Mutating a nanobody against tRNA 2-thiouridine synthesizing protein B

The target, from Pseudoalteromonas xiamenensis, possibly one domain of the full protein: MMNTLYIFTSAELKSHQLAMLTENDSVLLTQDASYCVSRFVDLKGDKYLLDSCAQARDVKAPAPFKMVTDEEFVALVLSHKTNITW

The starting nanobody: QVQLQESGGGLVQAGDSLRLSCAASGRTFGLSIMGWFRQAPGKEREFVAGINLRSGTTHYADFVKGRFTISRDNVKNTVYLQMNSLKPEDTAVYYCAAVEERRGEGGLQFTTYWGQGTQVTVSS

Predicted complex (target, then binder):
Amino acid sequence: MMNTLYIFTSAELKSHQLAMLTENDSVLLTQDASYCVSRFVDLKGDKYLLDSCAQARDVKAPAPFKMVTDEEFVALVLSHKTNITW
Amino acid sequence: QVQLQESGGGLVQAGDSLRLSCAASGRTFGLSIMGWFRQAPGKEREFVAGINLRSGTTHYADFVKGRFTISRDNVKNTVYLQMNSLKPEDTAVYYCAAVEERRGEGGLQFTTYWGQGTQVTVSS
Repeated sequence: MMNTLYIFTSAELKSHQLAMLTENDSVLLTQDASYCVSRFVDLKGDKYLLDSCAQARDVKAPAPFKMVTDEEFVALVLSHKTNITW
Repeated sequence: QVQLQESGGGLVQAGDSLRLSCAASGRTFGLSIMGWFRQAPGKEREFVAGINLRSGTTHYADFVKGRFTISRDNVKNTVYLQMNSLKPEDTAVYYCAAVEERRGEGGLQFTTYWGQGTQVTVSS
């Protein structure tokens, strides 16, 4: 089971939020955080982009991001020990 | 290849209870998550409840507010949604979902299977 799923909802990113990521954590970008994919490409952890939010904003996921549906988002939540929404 | 069969829907009065069941069959070995979504007429499908089949960990949508409980049969790949204190706004088609997750290069990969849905109608 993965450690923490960090769910980002805003384009306003703080440096401490990015510095906390480890190899056992995951990032999910939602809402306006969808615009921020480039800020995460080189950071540690698995990287996910919510498909509905990306499509609404005409954002395409670069590697290493994986697109997830709403049901896969629920699977991510249930696959991590802890969830933090920012 | 996984098939999901929902049952237990119907017409009830406000305040009543219903229990939905979802049985998974076929290649179920890789399933890790099962859960329920619902879709009311003219609305988008929304998450209701989910359960991790290995850990038993559950997650609920905020609108549930303790009224619904997801559970599983420890022997089978069957999940239940106990729905108490039903309201007219709970009227929807309820869909079972099952997720097979695999660890892959760069993260988790998912295959999602859907049931055909079961109608729940709550009259006032």

The site centers on a helical stretch of the target from Glu71 to Ser79, bordered by strand residues Asp46, Lys47, Tyr48 and Lys66 and loop residues Met1, Met2, His80 and Lys81. The nanobody, numbered sequentially, meets it with all three CDR loops and part of its framework. Every structure and binding outcome here is a computational prediction, not a measurement. Each step mutates the nanobody and compares it with the reference, the best design so far.

The first step, T57I in CDR2, is predicted to boost binding greatly. Thr57 only grazes the target's Leu78, whereas Ile57 rests against the target's Met1, as the nanobody's Ser55 now does too. A greasy side chain plausibly suits methionine better than a hydroxyl does. This becomes the reference.

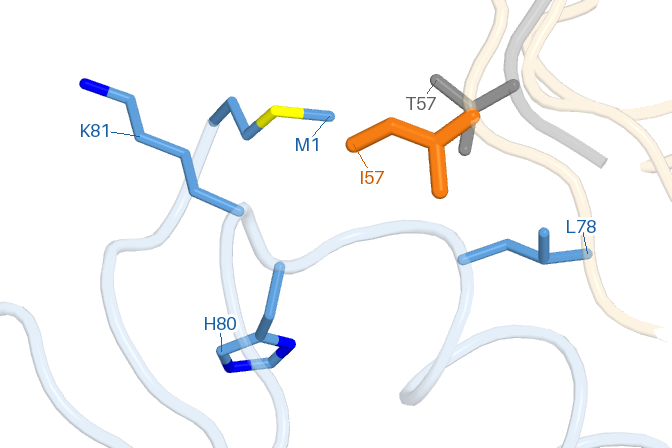
T57I with the old side chain in gray, the new in orange and target residues Met1, Leu78, His80 and Lys81 in blue. Throughout, dashed lines are the polar contacts of just the one model drawn; the text counts only contacts that most of the models share.

Combining I33R, R103H, G106R and L108I ranks far lower, and the nanobody can no longer be placed reliably. In the reference, CDR1's Ile33 covers the target's Ala75 and Leu78, a nonpolar patch ill suited to arginine, and CDR3's Arg103 forms a salt bridge with the target's Asp46 that histidine would struggle to keep. Any of the four could contribute.

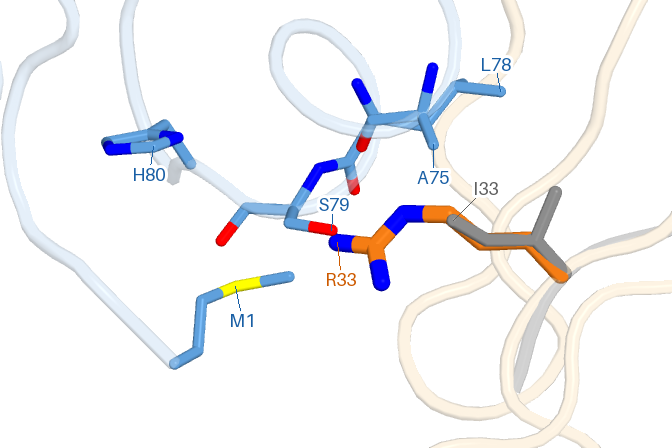
I33R, overlaid on the earlier design's pose, near target Met1, Ala75, Leu78, Ser79 and His80.

With I33A alone, computed binding goes down sharply. Alanine still reaches the target's Leu78 but loses Ala75, and the nanobody's Ile57 leaves Met1. Val99 in CDR3 picks up Ala75, apparently without making up for the missing hydrophobic bulk.

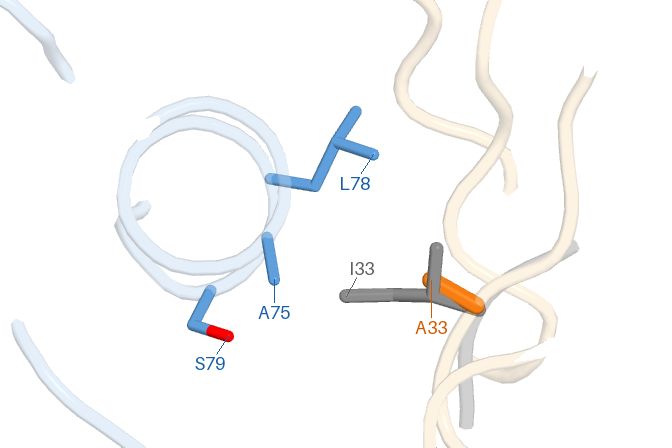
I33A near target Ala75, Leu78 and Ser79.

The predicted effect of I33K, G50Q, E105N and G106S is strongly negative, and no dependable complex emerges. Lysine brings a charge to the same nonpolar patch, while glutamine may crowd the spot where CDR2's Gly50 skims the target's Leu78. The two CDR3 residues have little contact to lose, but cannot be cleared of blame.

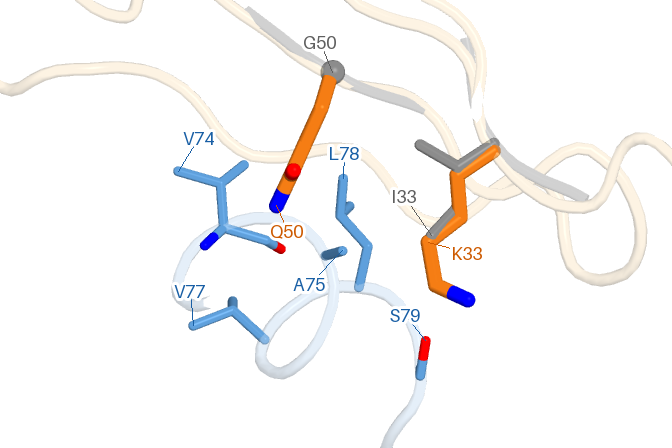
I33K and G50Q, overlaid on the earlier design's pose, near target Val74, Ala75, Val77, Leu78 and Ser79.

L108S, in CDR3, is predicted to diminish binding greatly, leaving the docking uncertain. Leu108 hydrogen-bonds through its backbone to the target's Tyr48 and Lys66. Serine has the same backbone atoms, so the leucine side chain probably helps seat this version of the loop.

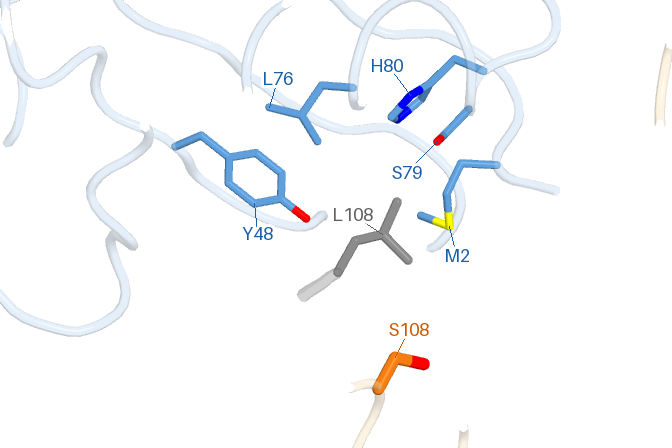
L108S, overlaid on the earlier design's pose, near target Met2, Tyr48, Leu76, Ser79 and His80.

A step with N52Y, I57L, L108G and F110M ranks far lower and has no trustworthy placement. It alters four contacting residues at once, including CDR2's Asn52, which hydrogen-bonds to the backbone of the target's Leu78, and CDR3's Phe110, which lies across the target's Glu72, Ala75 and Leu76. Their separate costs are unknown.

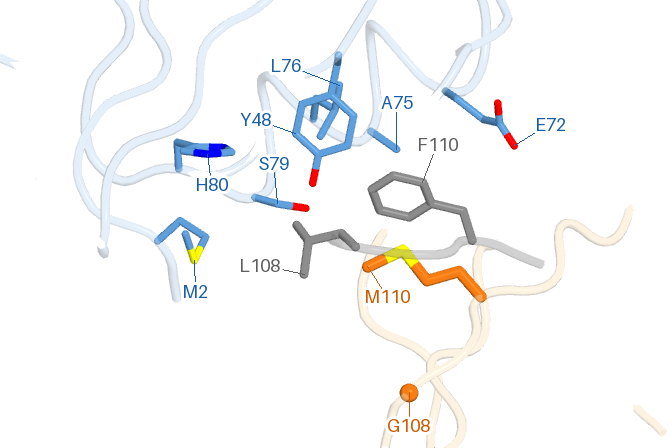
F110M and L108G, overlaid on the earlier design's pose, near target Met2, Tyr48, Glu72, Ala75, Leu76, Ser79 and His80.

For G107A and Q109E, both in CDR3, the predicted effect is positive. Gly107 only brushes the target's Asp46 and Tyr48, while alanine nestles against Tyr48 and Lys66, although the nanobody's Leu108 loses its backbone bond to Lys66. Glu109, like the glutamine before it, makes only glancing contact with that lysine. Both the added methyl and the complementary charge could help, and the pair joins the reference.

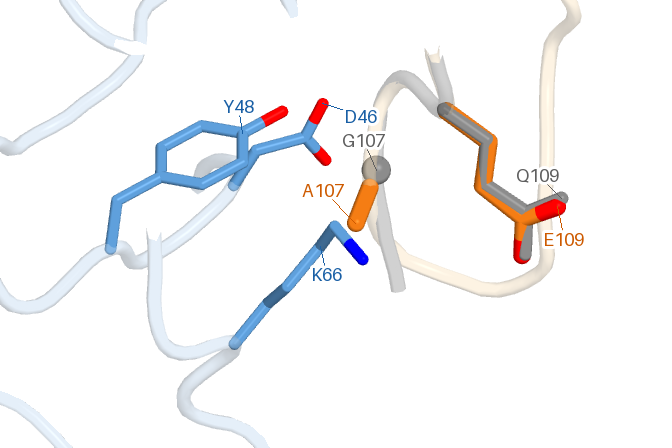
G107A and Q109E near target Asp46, Tyr48 and Lys66.

Computed binding goes down with G30S, I33V, I57T and L108S. Valine keeps both of Ile33's contacts, but Thr57 gives up the target's Met1, and the nanobody's Phe110 trades Ala75 for Val68. Position 30 stays out of contact. This time Ser108 keeps the backbone bond to the target's Tyr48, so leucine is not always needed for docking.

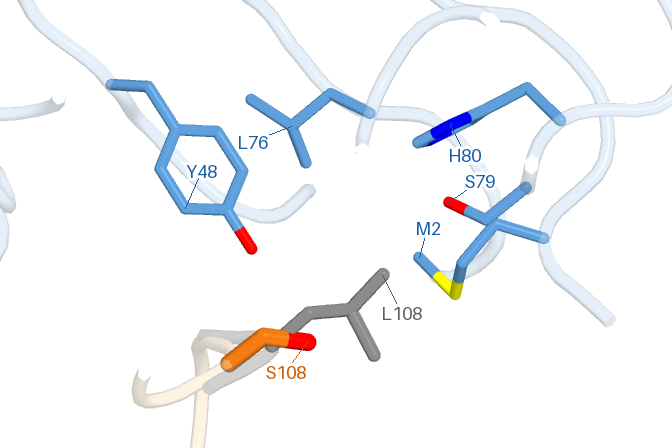
L108S near target Met2, Tyr48, Leu76, Ser79 and His80.

Next, G50S, E101S, E109Y and F110M together rank far lower, with no settled binding mode. They replace CDR3's Glu101, which hydrogen-bonds to the target's Ser79, and remove the negative charge near its Lys66. Losing the Phe110 ring is again a suspect, though not an isolated one.

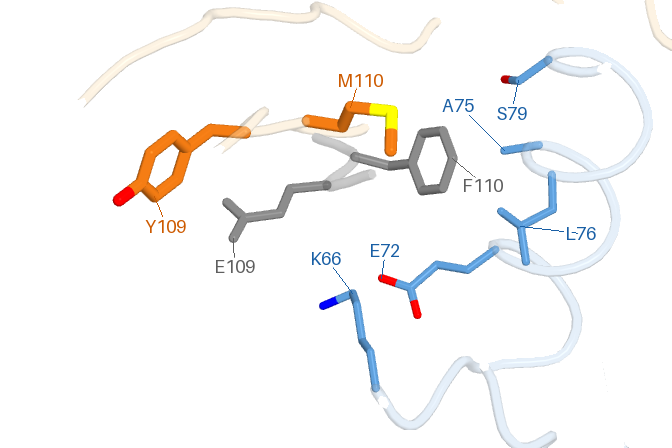
F110M and E109Y, overlaid on the earlier design's pose, near target Lys66, Glu72, Ala75, Leu76 and Ser79.

S55F, E101N, R103K and G106N are predicted to diminish binding. Yet Phe55 still meets the target's Met1, Asn101 still bonds to Ser79, and Asn106 remains at the fringe of Asp46 and Lys47. Lys103 keeps the salt bridge to Asp46 and adds contact with Met2. These contacts do not explain the decline.

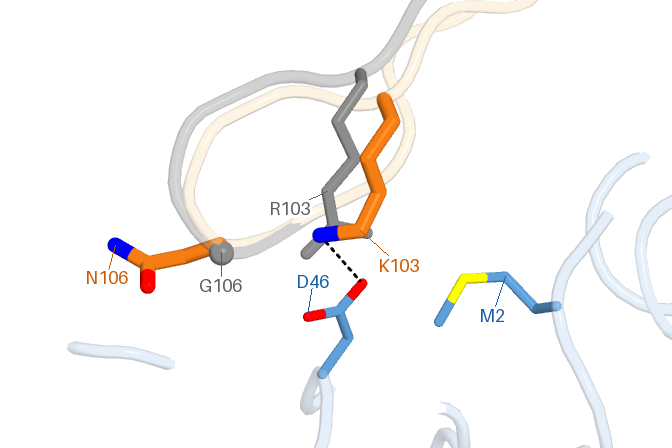
R103K and G106N near target Met2 and Asp46.

With F29S, S32D, V99T and E101V, computed binding goes up. The two CDR1 positions have no consistent target contact before or after. In CDR3, Thr99 loses valine's faint touch on the target's Ala75, and Val101 gives up the hydrogen bond to Ser79. That bond looks dispensable, but the contacts offer no reason for the gain. All four are carried forward.

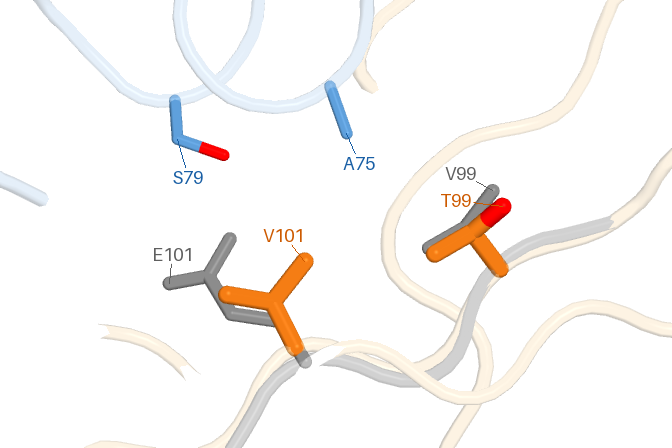
E101V and V99T near target Ala75 and Ser79.

The predicted effect of I33Y, N52V, R103S and G106D is strongly negative, and the complex cannot be modelled with confidence. Valine cannot make Asn52's side-chain hydrogen bond, serine cannot form a salt bridge with the target's Asp46, and Asp106 would bring a like charge near that aspartate. Tyrosine also adds bulk at position 33.

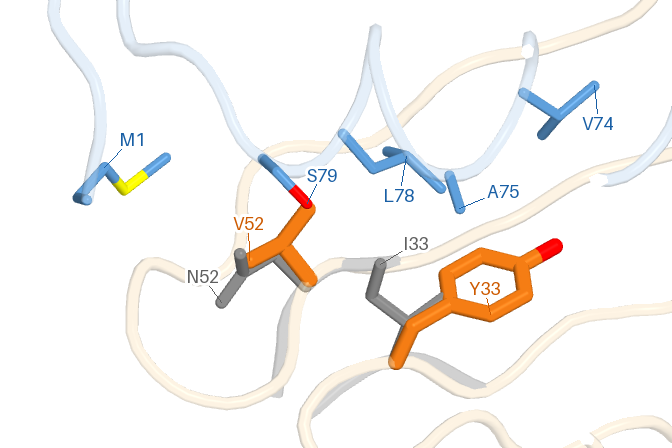
I33Y and N52V, overlaid on the earlier design's pose, near target Met1, Val74, Ala75, Leu78 and Ser79.

I33L, H59V, E109D and F110I rank far lower, even though each keeps its partners. CDR2's Val59 still meets the target's Val77 and Leu78, Asp109 preserves the salt bridge that Glu109 now makes with Lys66, and Leu33 and Ile110 touch the same helix residues as before. Exact shape may matter here, since the contacts alone show no cause.

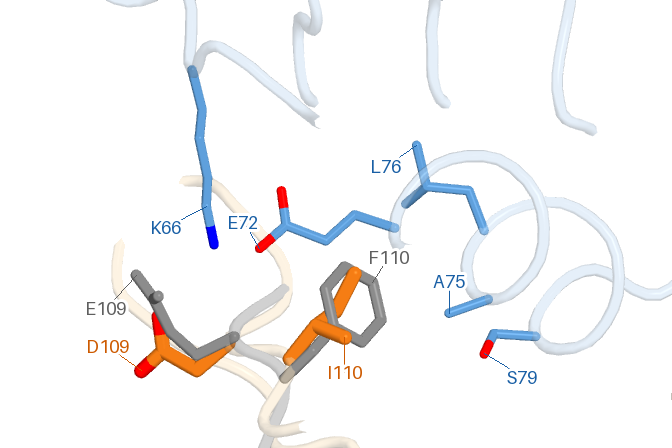
F110I and E109D near target Lys66, Glu72, Ala75, Leu76 and Ser79.

G30S with E100R leaves computed binding about the same. Neither the CDR1 nor the CDR3 position engages the target, before or after. Elsewhere, the nanobody's Arg103 gains contact with Met2 and its Glu109 loses the salt bridge to Lys66. The reference stays.

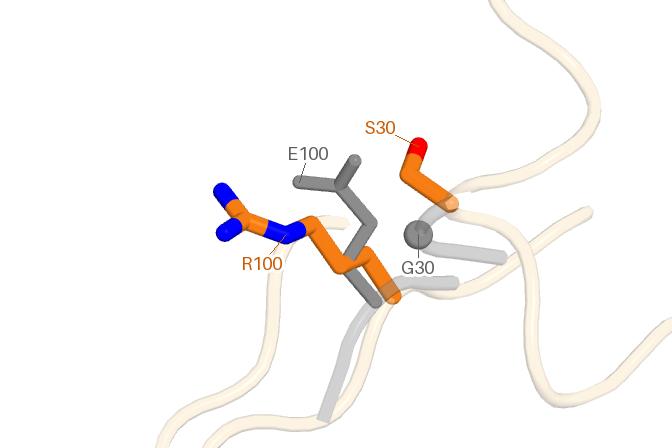
G30S and E100R, with no target residue close enough to draw.

E100R alone also has a neutral predicted effect, with the same two shifts in contact. Comparing the two steps suggests that G30S does little, and that the Lys66 salt bridge can be lost without an obvious net cost.

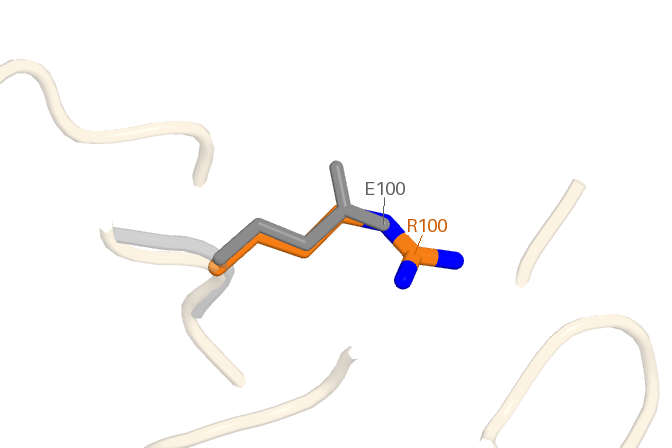
E100R, with no target residue close enough to draw.

E105R, another charge reversal in CDR3, ranks about level with the reference. Neither side chain holds a lasting contact with the target, which probably explains the tolerance. Neither arginine swap is kept.

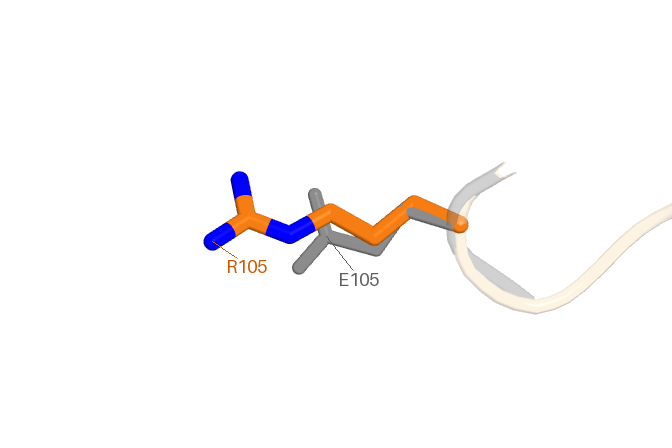
E105R, with no target residue close enough to draw.

I33Y, I51T, T58V and E109F are predicted to diminish binding greatly. Tyr33 still covers the target's Ala75 and Leu78, and the two CDR2 positions remain marginal to Leu78. Phe109 leans on Lys66 without a salt bridge. On the nanobody, framework Arg45 loses its salt bridge to Glu71, His59 leaves Leu78 and Ala107 leaves Tyr48. The larger ring at 33 may be shifting the whole fit, though the step does not isolate it.

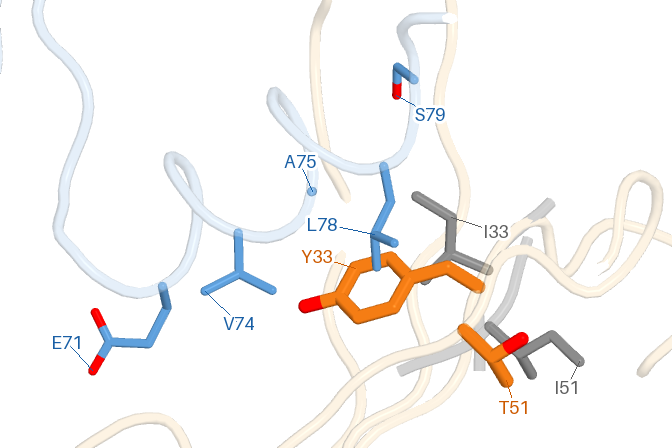
I33Y and I51T near target Glu71, Val74, Ala75, Leu78 and Ser79.

The best design overall carries F29S, S32D, T57I, V99T, E101V, G107A and Q109E. It ranks far higher than the start, and its predicted interface is moderately confident.

Its sequence: QVQLQESGGGLVQAGDSLRLSCAASGRTSGLDIMGWFRQAPGKEREFVAGINLRSGITHYADFVKGRFTISRDNVKNTVYLQMNSLKPEDTAVYYCAATEVRRGEGALEFTTYWGQGTQVTVSS

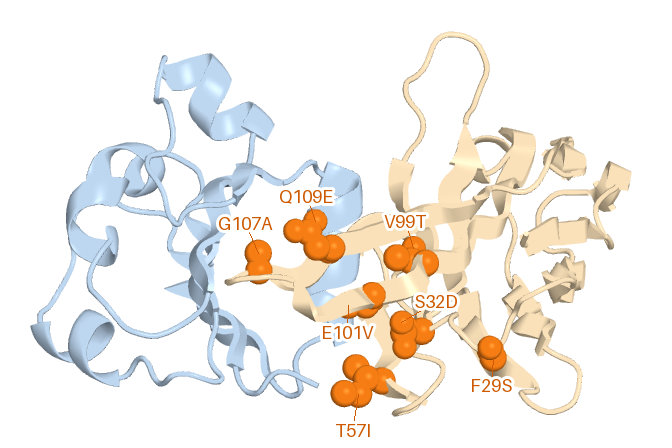
The final complex, with the target in pale blue, the nanobody in pale orange and side chains that differ from the start as orange spheres.

Against this target, the predictions favor close hydrophobic cover of the helical stretch. The nanobody's Ile33 sits over Ala75 and Leu78, and its Phe110 over Glu72, Ala75 and Leu76. Every variant that changes either ranks lower, though only I33A is tested alone. The nanobody's Phe47 and His59 extend the cover to Val74, Val77 and Leu78, while its Phe37 and Trp114 flank Glu71. Isoleucine is favored over threonine at nanobody position 57, even though its Met1 contact is not a steady feature of the final model.

At the edge, the predictions favor a small Ala107 against the target's Tyr48 and Lys66, and a hydrophobic Leu108 that touches Met2 and bonds through its backbone to Tyr48. The favored design also pairs its Arg45 with the target's Glu71, Arg103 with Asp46 and Glu109 with Lys66, and its Asn52 hydrogen-bonds to the Leu78 backbone. The individual value of these polar links is untested. Nanobody positions 30, 100 and 105 tolerate the changes tried singly or in a pair, and 101 needs no hydrogen bond. The changes to avoid are shrinking Ile33 or Leu108 and, less certainly, putting a charge or a ring at 33 or giving up the ring at 110.